Engineer: The starting design is a nanobody against a DUF6705 domain-containing protein from Bacteroidaceae.

Target: MKRIEFVLCLFFISTVSFAQKEIAPTKNLDAYIGTWMYQSNDTIFKIVLKKGYAEDQHMIINGLMGGYFLSVKGIIVENYFSIRDTIWHLDKKKGTQDFSIWASNNATSLDYIDPNRVGVLFYDQRKKHFGGKGILGGKILLLSSDKIRWHLDEKLGLALEEPDEYTELIGFSVPSDVIMTKEKEQ

Starting design: QVKLQESGGGLVQPGESLTLSCAVSVRFDIRLPMGWYRQAPGKQREMVASIYFFGVIIYLDSVKGRFTVSRDNTKNTVKLQMNSLKPEDTAIYYCNARLFDRGGYEDYWGQGTQVTVSS

Backbone model:
């Protein structure tokens, strides 16, 4: 009579620690997506905004990546509309990413997020504010489904050591406080 | 240039408390997560506590429940409250700020402050 020994195999259920990134809350970002235009006299200024996000190993921050276009007297002065990046990698040293506008509304850090306002990081391609680190104090106010206020402030940014070019950086190469109208999709 | 200035280090007995403070020379920028790192002799620098975007706080496991990182009511000062200190906490403590940009990031470090917990 063969004795059948049941060996009790203790299955060690190893719980793999799943590190999840925090997602910063945002509101109403889709309302800002599209192309917005201002025209006065011979100047045409446009911005384009599309959905993207910034991330590092701990955080995901939903936002808008964008570019801009400027023509004066029928001559294209700047065209930064072709942006391909949708992810801003905050913890990697990659080549310069191609957006000139970043916008989001998670910066308040309180329980309230205004769905009609996004803060703007703007990289003026002809005036390199703060050594090219851009300005931080810009905003877009959503006035209606087809109107925004675009507002830039050159005094707000990270003040690093003052190279001589810092004193050259009053104002912007683009309109800095204008109402813009949403262009219809083609 | 971003400058960071730590204060509050010293020599303490096991179980005592210290508060470290870090002043930042520039206006707070939301691209500037801040935190505390430490380096004991012969060891690599390790993250102790960091304040990220939107108030997300990350701690080294061995300090959870004993250490608390906070931002002062101003946006330009970060503090580390260290309670129930142990000899293993002996290290140089560095304040760090990380500025994000389109091309990568830049780290800014203070000169460090010594914390010694006698055995």
């Amino acid at each position: 009579m063969k004795r059948i020994e049941f060996v009790l195999c203790l299955f060690f259920i190893s719980t793999v620690s799943f590190a999840q990134k925090e997602i910063a809350p945002t509101k109403n970002l889709d309302a800002y997506i599209g192309t917005w235009m201002y025209q006065s006299n011979d100047t045409i200024f446009k911005i384009v905004l599309k959905k993207g996000y910034a991330e590092d190993q701990h955080m995901i921050i939903n936002g808008l990546m964008g570019g801009y276009f400027l023509s004066v007297k029928g001559i294209i002065v700047e065209n930064y509309f072709s942006i391909r990046d949708t992810i801003w990698h905050l913890d990697k040293k990659k080549g310069t990413q191609d957006f000139s506008i970043w916008a989001s509304n998670n910066a308040t850090s309180l329980d309230y997020i205004d769905p009609n306002r996004v803060g703007v990081l703007f990289y003026d391609q002809r005036k390199k504010h703060f050594g090219g680190k851009g300005i931080l104090g810009g905003k877009i106010l959503l006035l209606s489904s087809d109107k925004i206020r675009w507002h830039l402030d050159e005094k707000l940014g990270l003040a690093l050591e003052e190279p001589d070019e810092y004193t050259e950086l009053i104002g912007f190469s683009v309109p800095s406080d204008v109402i813009m109208t949403k262009e219809k999709e083609q | 240039q971003v400058k960071l200035q730590e204060s509050g280090g010293g020599l303490v007995q096991p179980g005592e408390s210290l508060t470290l403070s870090c002043a930042v020379s520039v206006r707070f920028d939301i691209r500037l997560p801040m935190g505390w790192y430490r380096q004991a002799p012969g060891k690599q620098r390790e993250m102790v506590a960091s304040i990220y975007f939107f108030g997300v706080i990350i701690y080294l496991d061995s300090v959870k429940g004993r250490f608390t990182v906070s931002r002062d009511n101003t946006k330009n000062t970060v503090k580390l409250q260290m309670n129930s200190l142990k000899p293993e906490d002996t290290a140089i403590y560095y304040c760090n700020a990380r500025l994000f940009d389109r091309g990568g990031y830049e780290d800014y470090w203070g000169q460090g402050t010594q914390v010694t917990v006698s055995s």

How does it sit?

Analyst: Numbering sequentially along each chain, the binder's CDR2 residues Y52, F53, F54 and V56 rest against target D56, M59, I61, L90 and N106. CDR3 lies along the target's W88–F99 stretch and reaches Y123 and K133. All structures and binding effects here are computed, not measured.

Engineer: What do the binder replacements M34→I, F54→M, D101→G and Y105→S do?

Analyst: M34 has no stable contact, F54 touches target N106, D101 bonds to W88 and K133, and Y105 lies against D91–K93. This design is a poorer predicted binder. M54 adds target S104 and G119, and S105 hydrogen-bonds to K92's backbone, but G101 loses both bonds. No single replacement can be blamed.

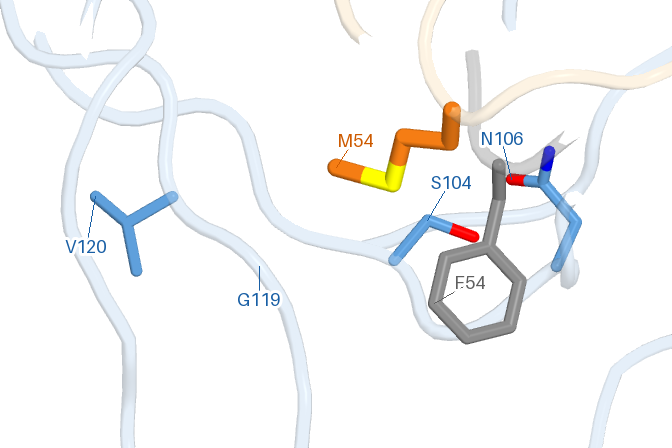
F54→M beside target S104, N106 and G119, with the old side chain gray, the new one orange and target residues blue. Each close-up shows one of several predicted models, with close polar atoms joined by dashes; the text goes by what most predictions agree on, which may be fewer bonds.

Engineer: And V56→N with D101→V?

Analyst: V56 touches target M59, and D101 forms the K133 salt bridge. Predicted binding is essentially unchanged. N56 adds target A24, while V101 merely leans on K133, suggesting the bridge is dispensable. The start remains the working design.

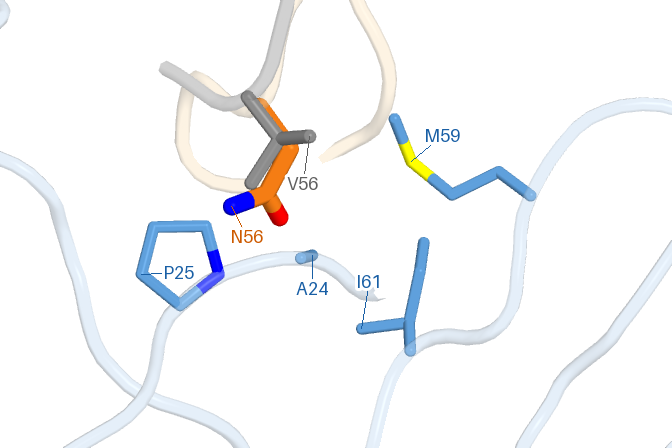
V56→N near target A24 and M59.

Engineer: What about F54→W and V56→D?

Analyst: These residues meet target N106 and M59, respectively. The pair is predicted to diminish binding sharply. No reliable pose emerges, so excess bulk or a misplaced charge is only a guess.

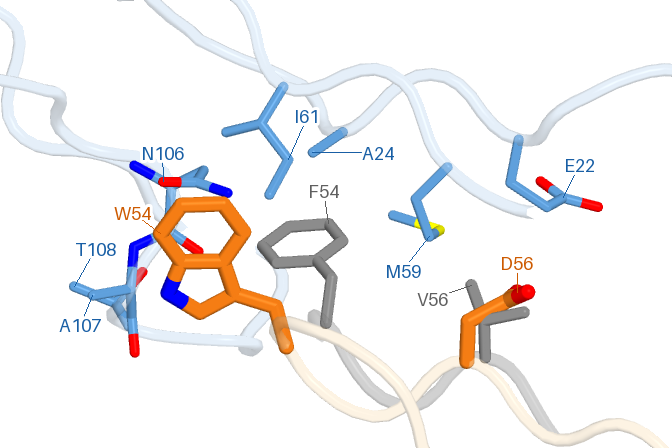
F54→W and V56→D overlaid on the earlier pose, near target M59 and N106.

Engineer: How do I30→G, R31→N, D101→T and G103→D fare?

Analyst: I30 has no lasting contact, R31 grazes target L136, D101 holds W88 and K133, and G103 skims K93–T96. The result is superior by the score and becomes the working design. N31 hydrogen-bonds to target L136's backbone, T101 keeps the W88 bond, and D103 rests on T96. A short amide may suit that backbone better than a long arginine, though the credit is shared.

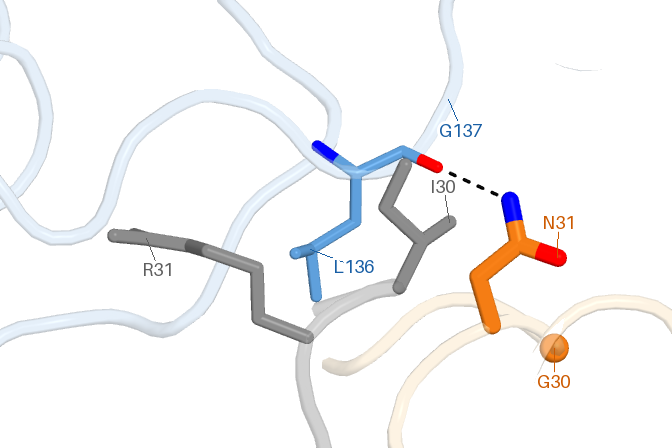
R31→N and I30→G beside target L136 and G137.

Engineer: Suppose V56→N and Y105→S are combined.

Analyst: V56 now touches target A24, M59 and N106, and Y105 covers D91–K93. Together they are predicted to boost binding, and both carry forward. N56 retains A24 and M59, while S105 hydrogen-bonds to target K92's backbone, plausibly securing that loop. Both appeared earlier without a gain, so context seems to matter.

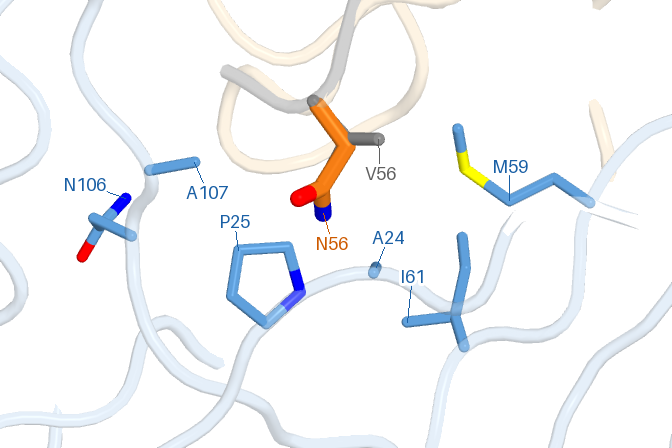
V56→N among target A24, M59 and N106.

Engineer: What happens with F53→N and F54→G?

Analyst: F53 nestles among target I61, W88, L90 and W102. F54 now contacts A103, S104, G119 and V120, with a backbone bond to A107. This is a much poorer predicted binder. Both new residues only brush the target around A107, probably leaving nonpolar surface unfilled.

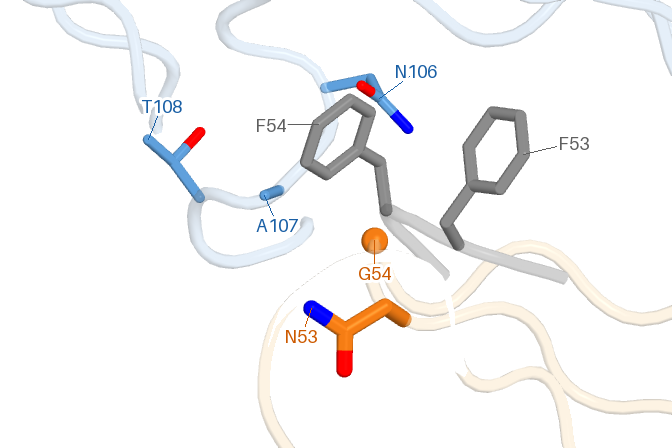
F54→G and F53→N near target N106, A107 and T108.

Engineer: And F28→I with F54→Y?

Analyst: F28 grazes target G157 and L158, while F54 sits by A103 and V120. The design is far inferior by the score. I28 makes no stable contact. Y54 hydrogen-bonds to target G119's backbone but gives up A103, V120 and the A107 bond. Its hydroxyl may force the ring aside, although I28 could contribute.

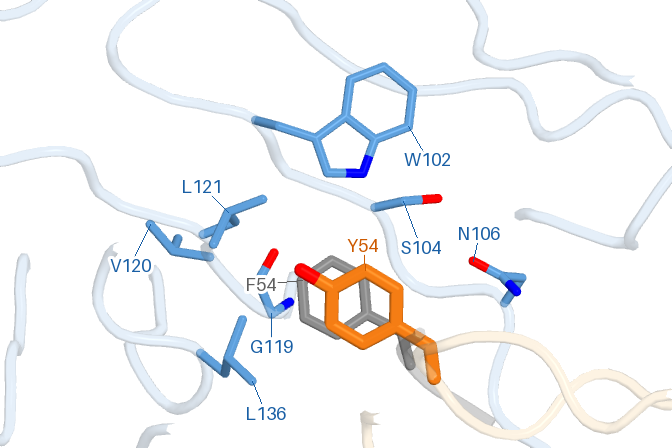
F54→Y among target W102, S104, N106 and G119.

Engineer: What of N31→K and F54→P?

Analyst: N31 bonds to target L136's backbone, and F54 to A107's. These replacements are predicted to diminish binding greatly. Both bonds vanish, and neighboring F53 loses target L90 and W102. Proline lacks both an aromatic ring and a backbone NH, and may distort the loop.

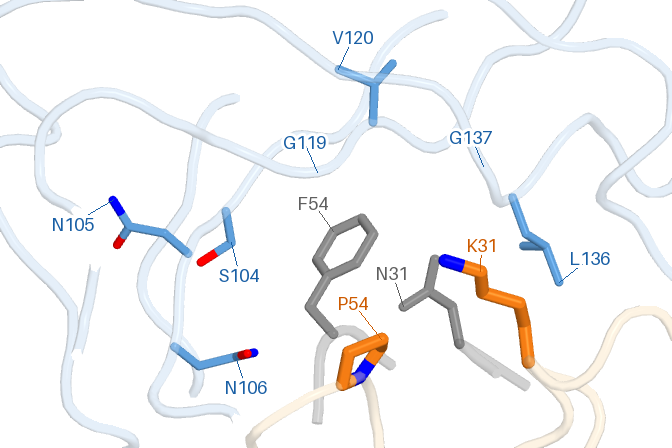
F54→P and N31→K near target N106 and L136.

Engineer: How about T101→D and S105→G?

Analyst: T101 leans on target K133, and S105 bonds to K92. The pair makes a poorer predicted binder. D101 restores the salt bridge, but G105 loses the K92 bonds. Charge pairing apparently cannot compensate for a looser hold on that loop.

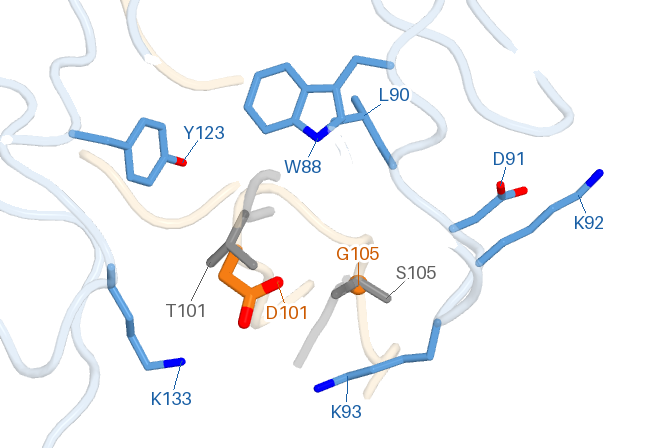
S105→G and T101→D near target K92, K93 and K133.

Engineer: What comes of F54→T with R102→P?

Analyst: F54 occupies its site by target V120, while R102 hydrogen-bonds to Q97, F99, Y123 and Q125. By the score, this design is greatly inferior. T54 keeps the A107 bond but loses the ring's contacts. P102 still touches target F99 and Y123, without any hydrogen bonds, and S105 lets go of K92. Damage in either loop could be responsible.

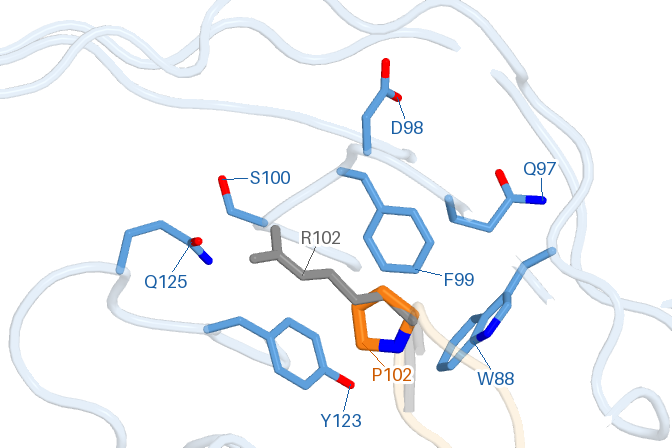
R102→P beside target Q97, F99, Y123 and Q125.

Engineer: And D29→M with I58→V?

Analyst: D29 contacts target L136 and L156 and bonds to G137's backbone, while I58 touches E22, H58 and M59. This is a better predicted binder, so it becomes the working design. M29 has no stable contact and V58 loses M59. However, binder F28 gains target L156, and F53 and F54 gain L121. The rings may settle better, but the replaced residues' own contacts don't explain the gain.

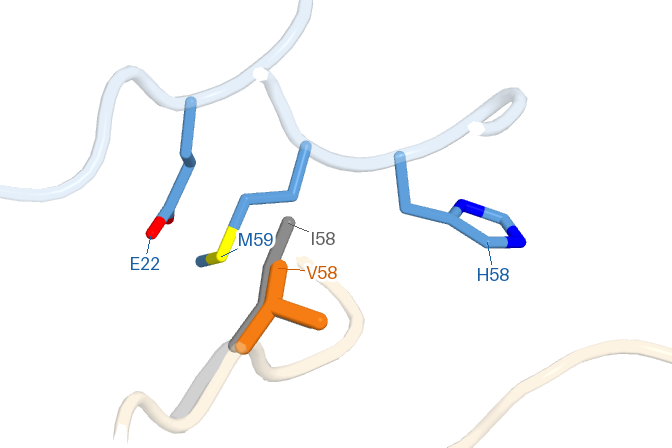
I58→V near target E22, H58 and M59.

Engineer: What about Y52→M, F53→L, F100→R and T101→S?

Analyst: Y52 bonds to target D56, all three rings touch L90, and T101 meets K133. The set is predicted to diminish binding severely. There is no trustworthy pose to inspect, but removing three aromatics and adding a charge likely disrupts the nonpolar core.

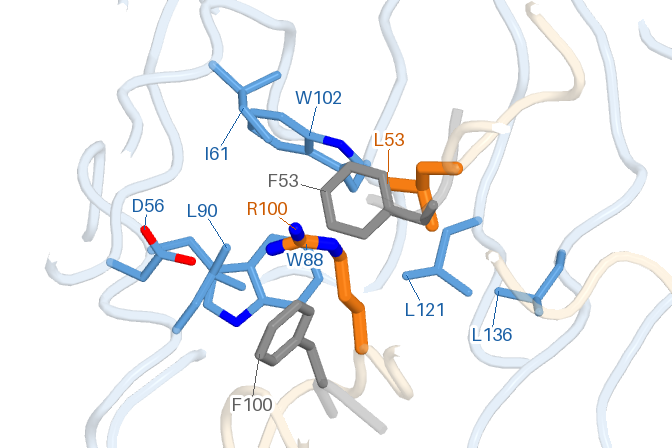
F53→L and F100→R near target I61, W88, L90 and W102.

Engineer: How do S105→R and Y108→I compare?

Analyst: S105 bonds to target K92, and Y108 only brushes K133. The design is about level by the score, so neither is kept. R105 preserves the backbone-to-backbone bond and adds target D91, though its charge lies near K93. I108 has no lasting contact. The main-chain bond may matter more than serine itself.

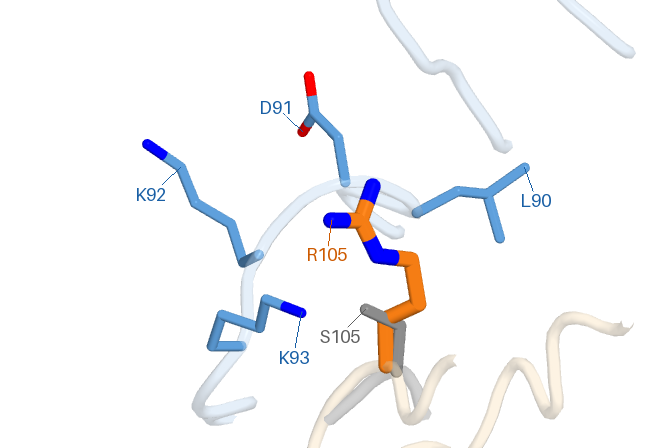
S105→R beside target D91, K92 and K93.

Engineer: And F53→S with N56→S?

Analyst: F53 sits in the pocket by target W88 and W102, and N56 touches A24 and M59. This one is a poorer predicted binder. S56 finds hydrogen bonds to target N106 and A107, but S53 only grazes L136, and F54 loses part of its grip. The polar gains probably cannot replace the ring's packing.

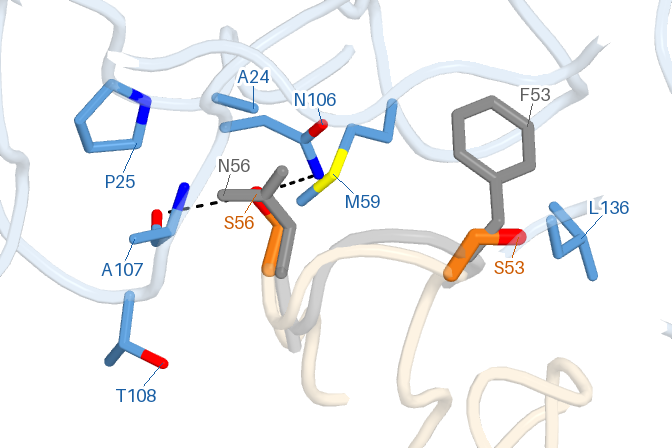
N56→S and F53→S near target N106, A107 and L136.

Engineer: What do Y52→R and I57→L do?

Analyst: Y52 hydrogen-bonds to target D56 while covering M59, I61 and L90, and I57 skims E22 and M59. The result is far inferior by the score. R52 forms a salt bridge with D56 but abandons the nonpolar contacts, and L57 meets target L110. Tyrosine seems suited to serving the acid and its greasy neighbors at once.

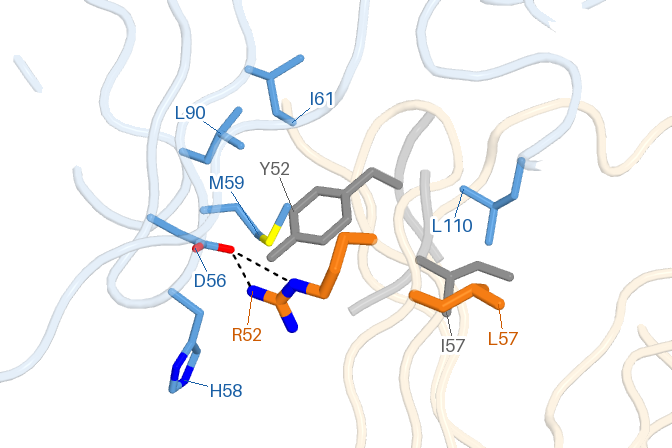
Y52→R and I57→L near target D56, M59, I61 and L110.

Engineer: And F53→Y with F54→N?

Analyst: The two rings occupy neighboring sites and share target L121. The pair is predicted to diminish binding heavily. Y53 leaves its pocket, and N54 only brushes target N105–A107. Added polarity probably suits these sites badly, though the two effects can't be separated.

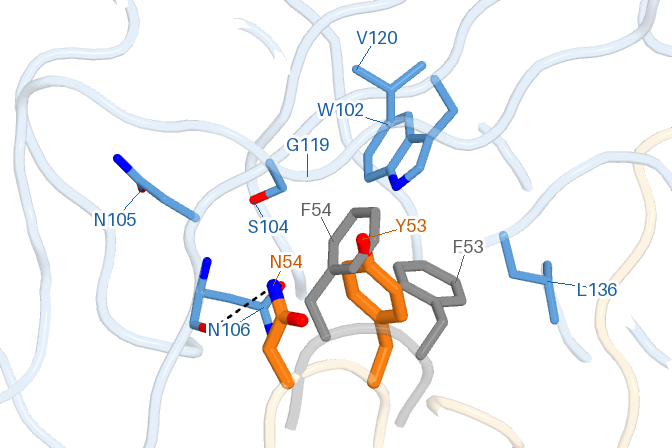
F54→N and F53→Y near target W102, S104, N106 and L136.

Engineer: Which design is best overall?

Analyst: The one carrying D29→M, I30→G, R31→N, V56→N, I58→V, D101→T, G103→D and Y105→S. It is a far better predicted binder than the start, with a confidently modelled interface.

Final design: QVKLQESGGGLVQPGESLTLSCAVSVRFMGNLPMGWYRQAPGKQREMVASIYFFGNIVYLDSVKGRFTVSRDNTKNTVKLQMNSLKPEDTAIYYCNARLFTRDGSEDYWGQGTQVTVSS

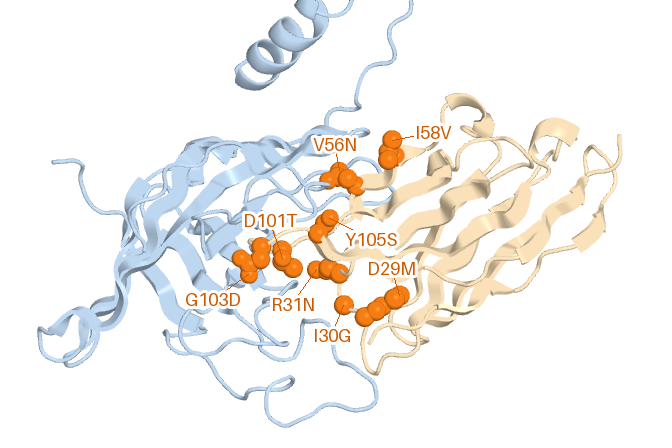
The whole final complex, with the target pale blue, the binder pale orange and side chains differing from the start as orange spheres.

Engineer: So what does this target want from a binder?

Analyst: The predictions favor an aromatic core. Binder Y52 bonds to target D56 while covering M59 and I61, F53 fills the pocket by W88, L90 and W102, F54 lies against G119–L121, and F100 adds packing on W88 and L90. Every design replacing any of these fares worse, though always alongside other replacements.

Around that core, they favor hydrogen bonds to the target's backbone: a short amide at binder 31 for L136, arginine at 102 for Q97 and F99, and a residue at 105, such as serine, that holds K92. Binder R27 and F28 also bond to the backbone at target A159, and salt bridges from K64, R98, E106 and D107 add support. Position 101 appears not to need a charge.

They argue against shrinking, enlarging or adding polarity to the two CDR2 phenylalanines, against proline at 54 or 102, and against trading ring packing or backbone bonds for a salt bridge.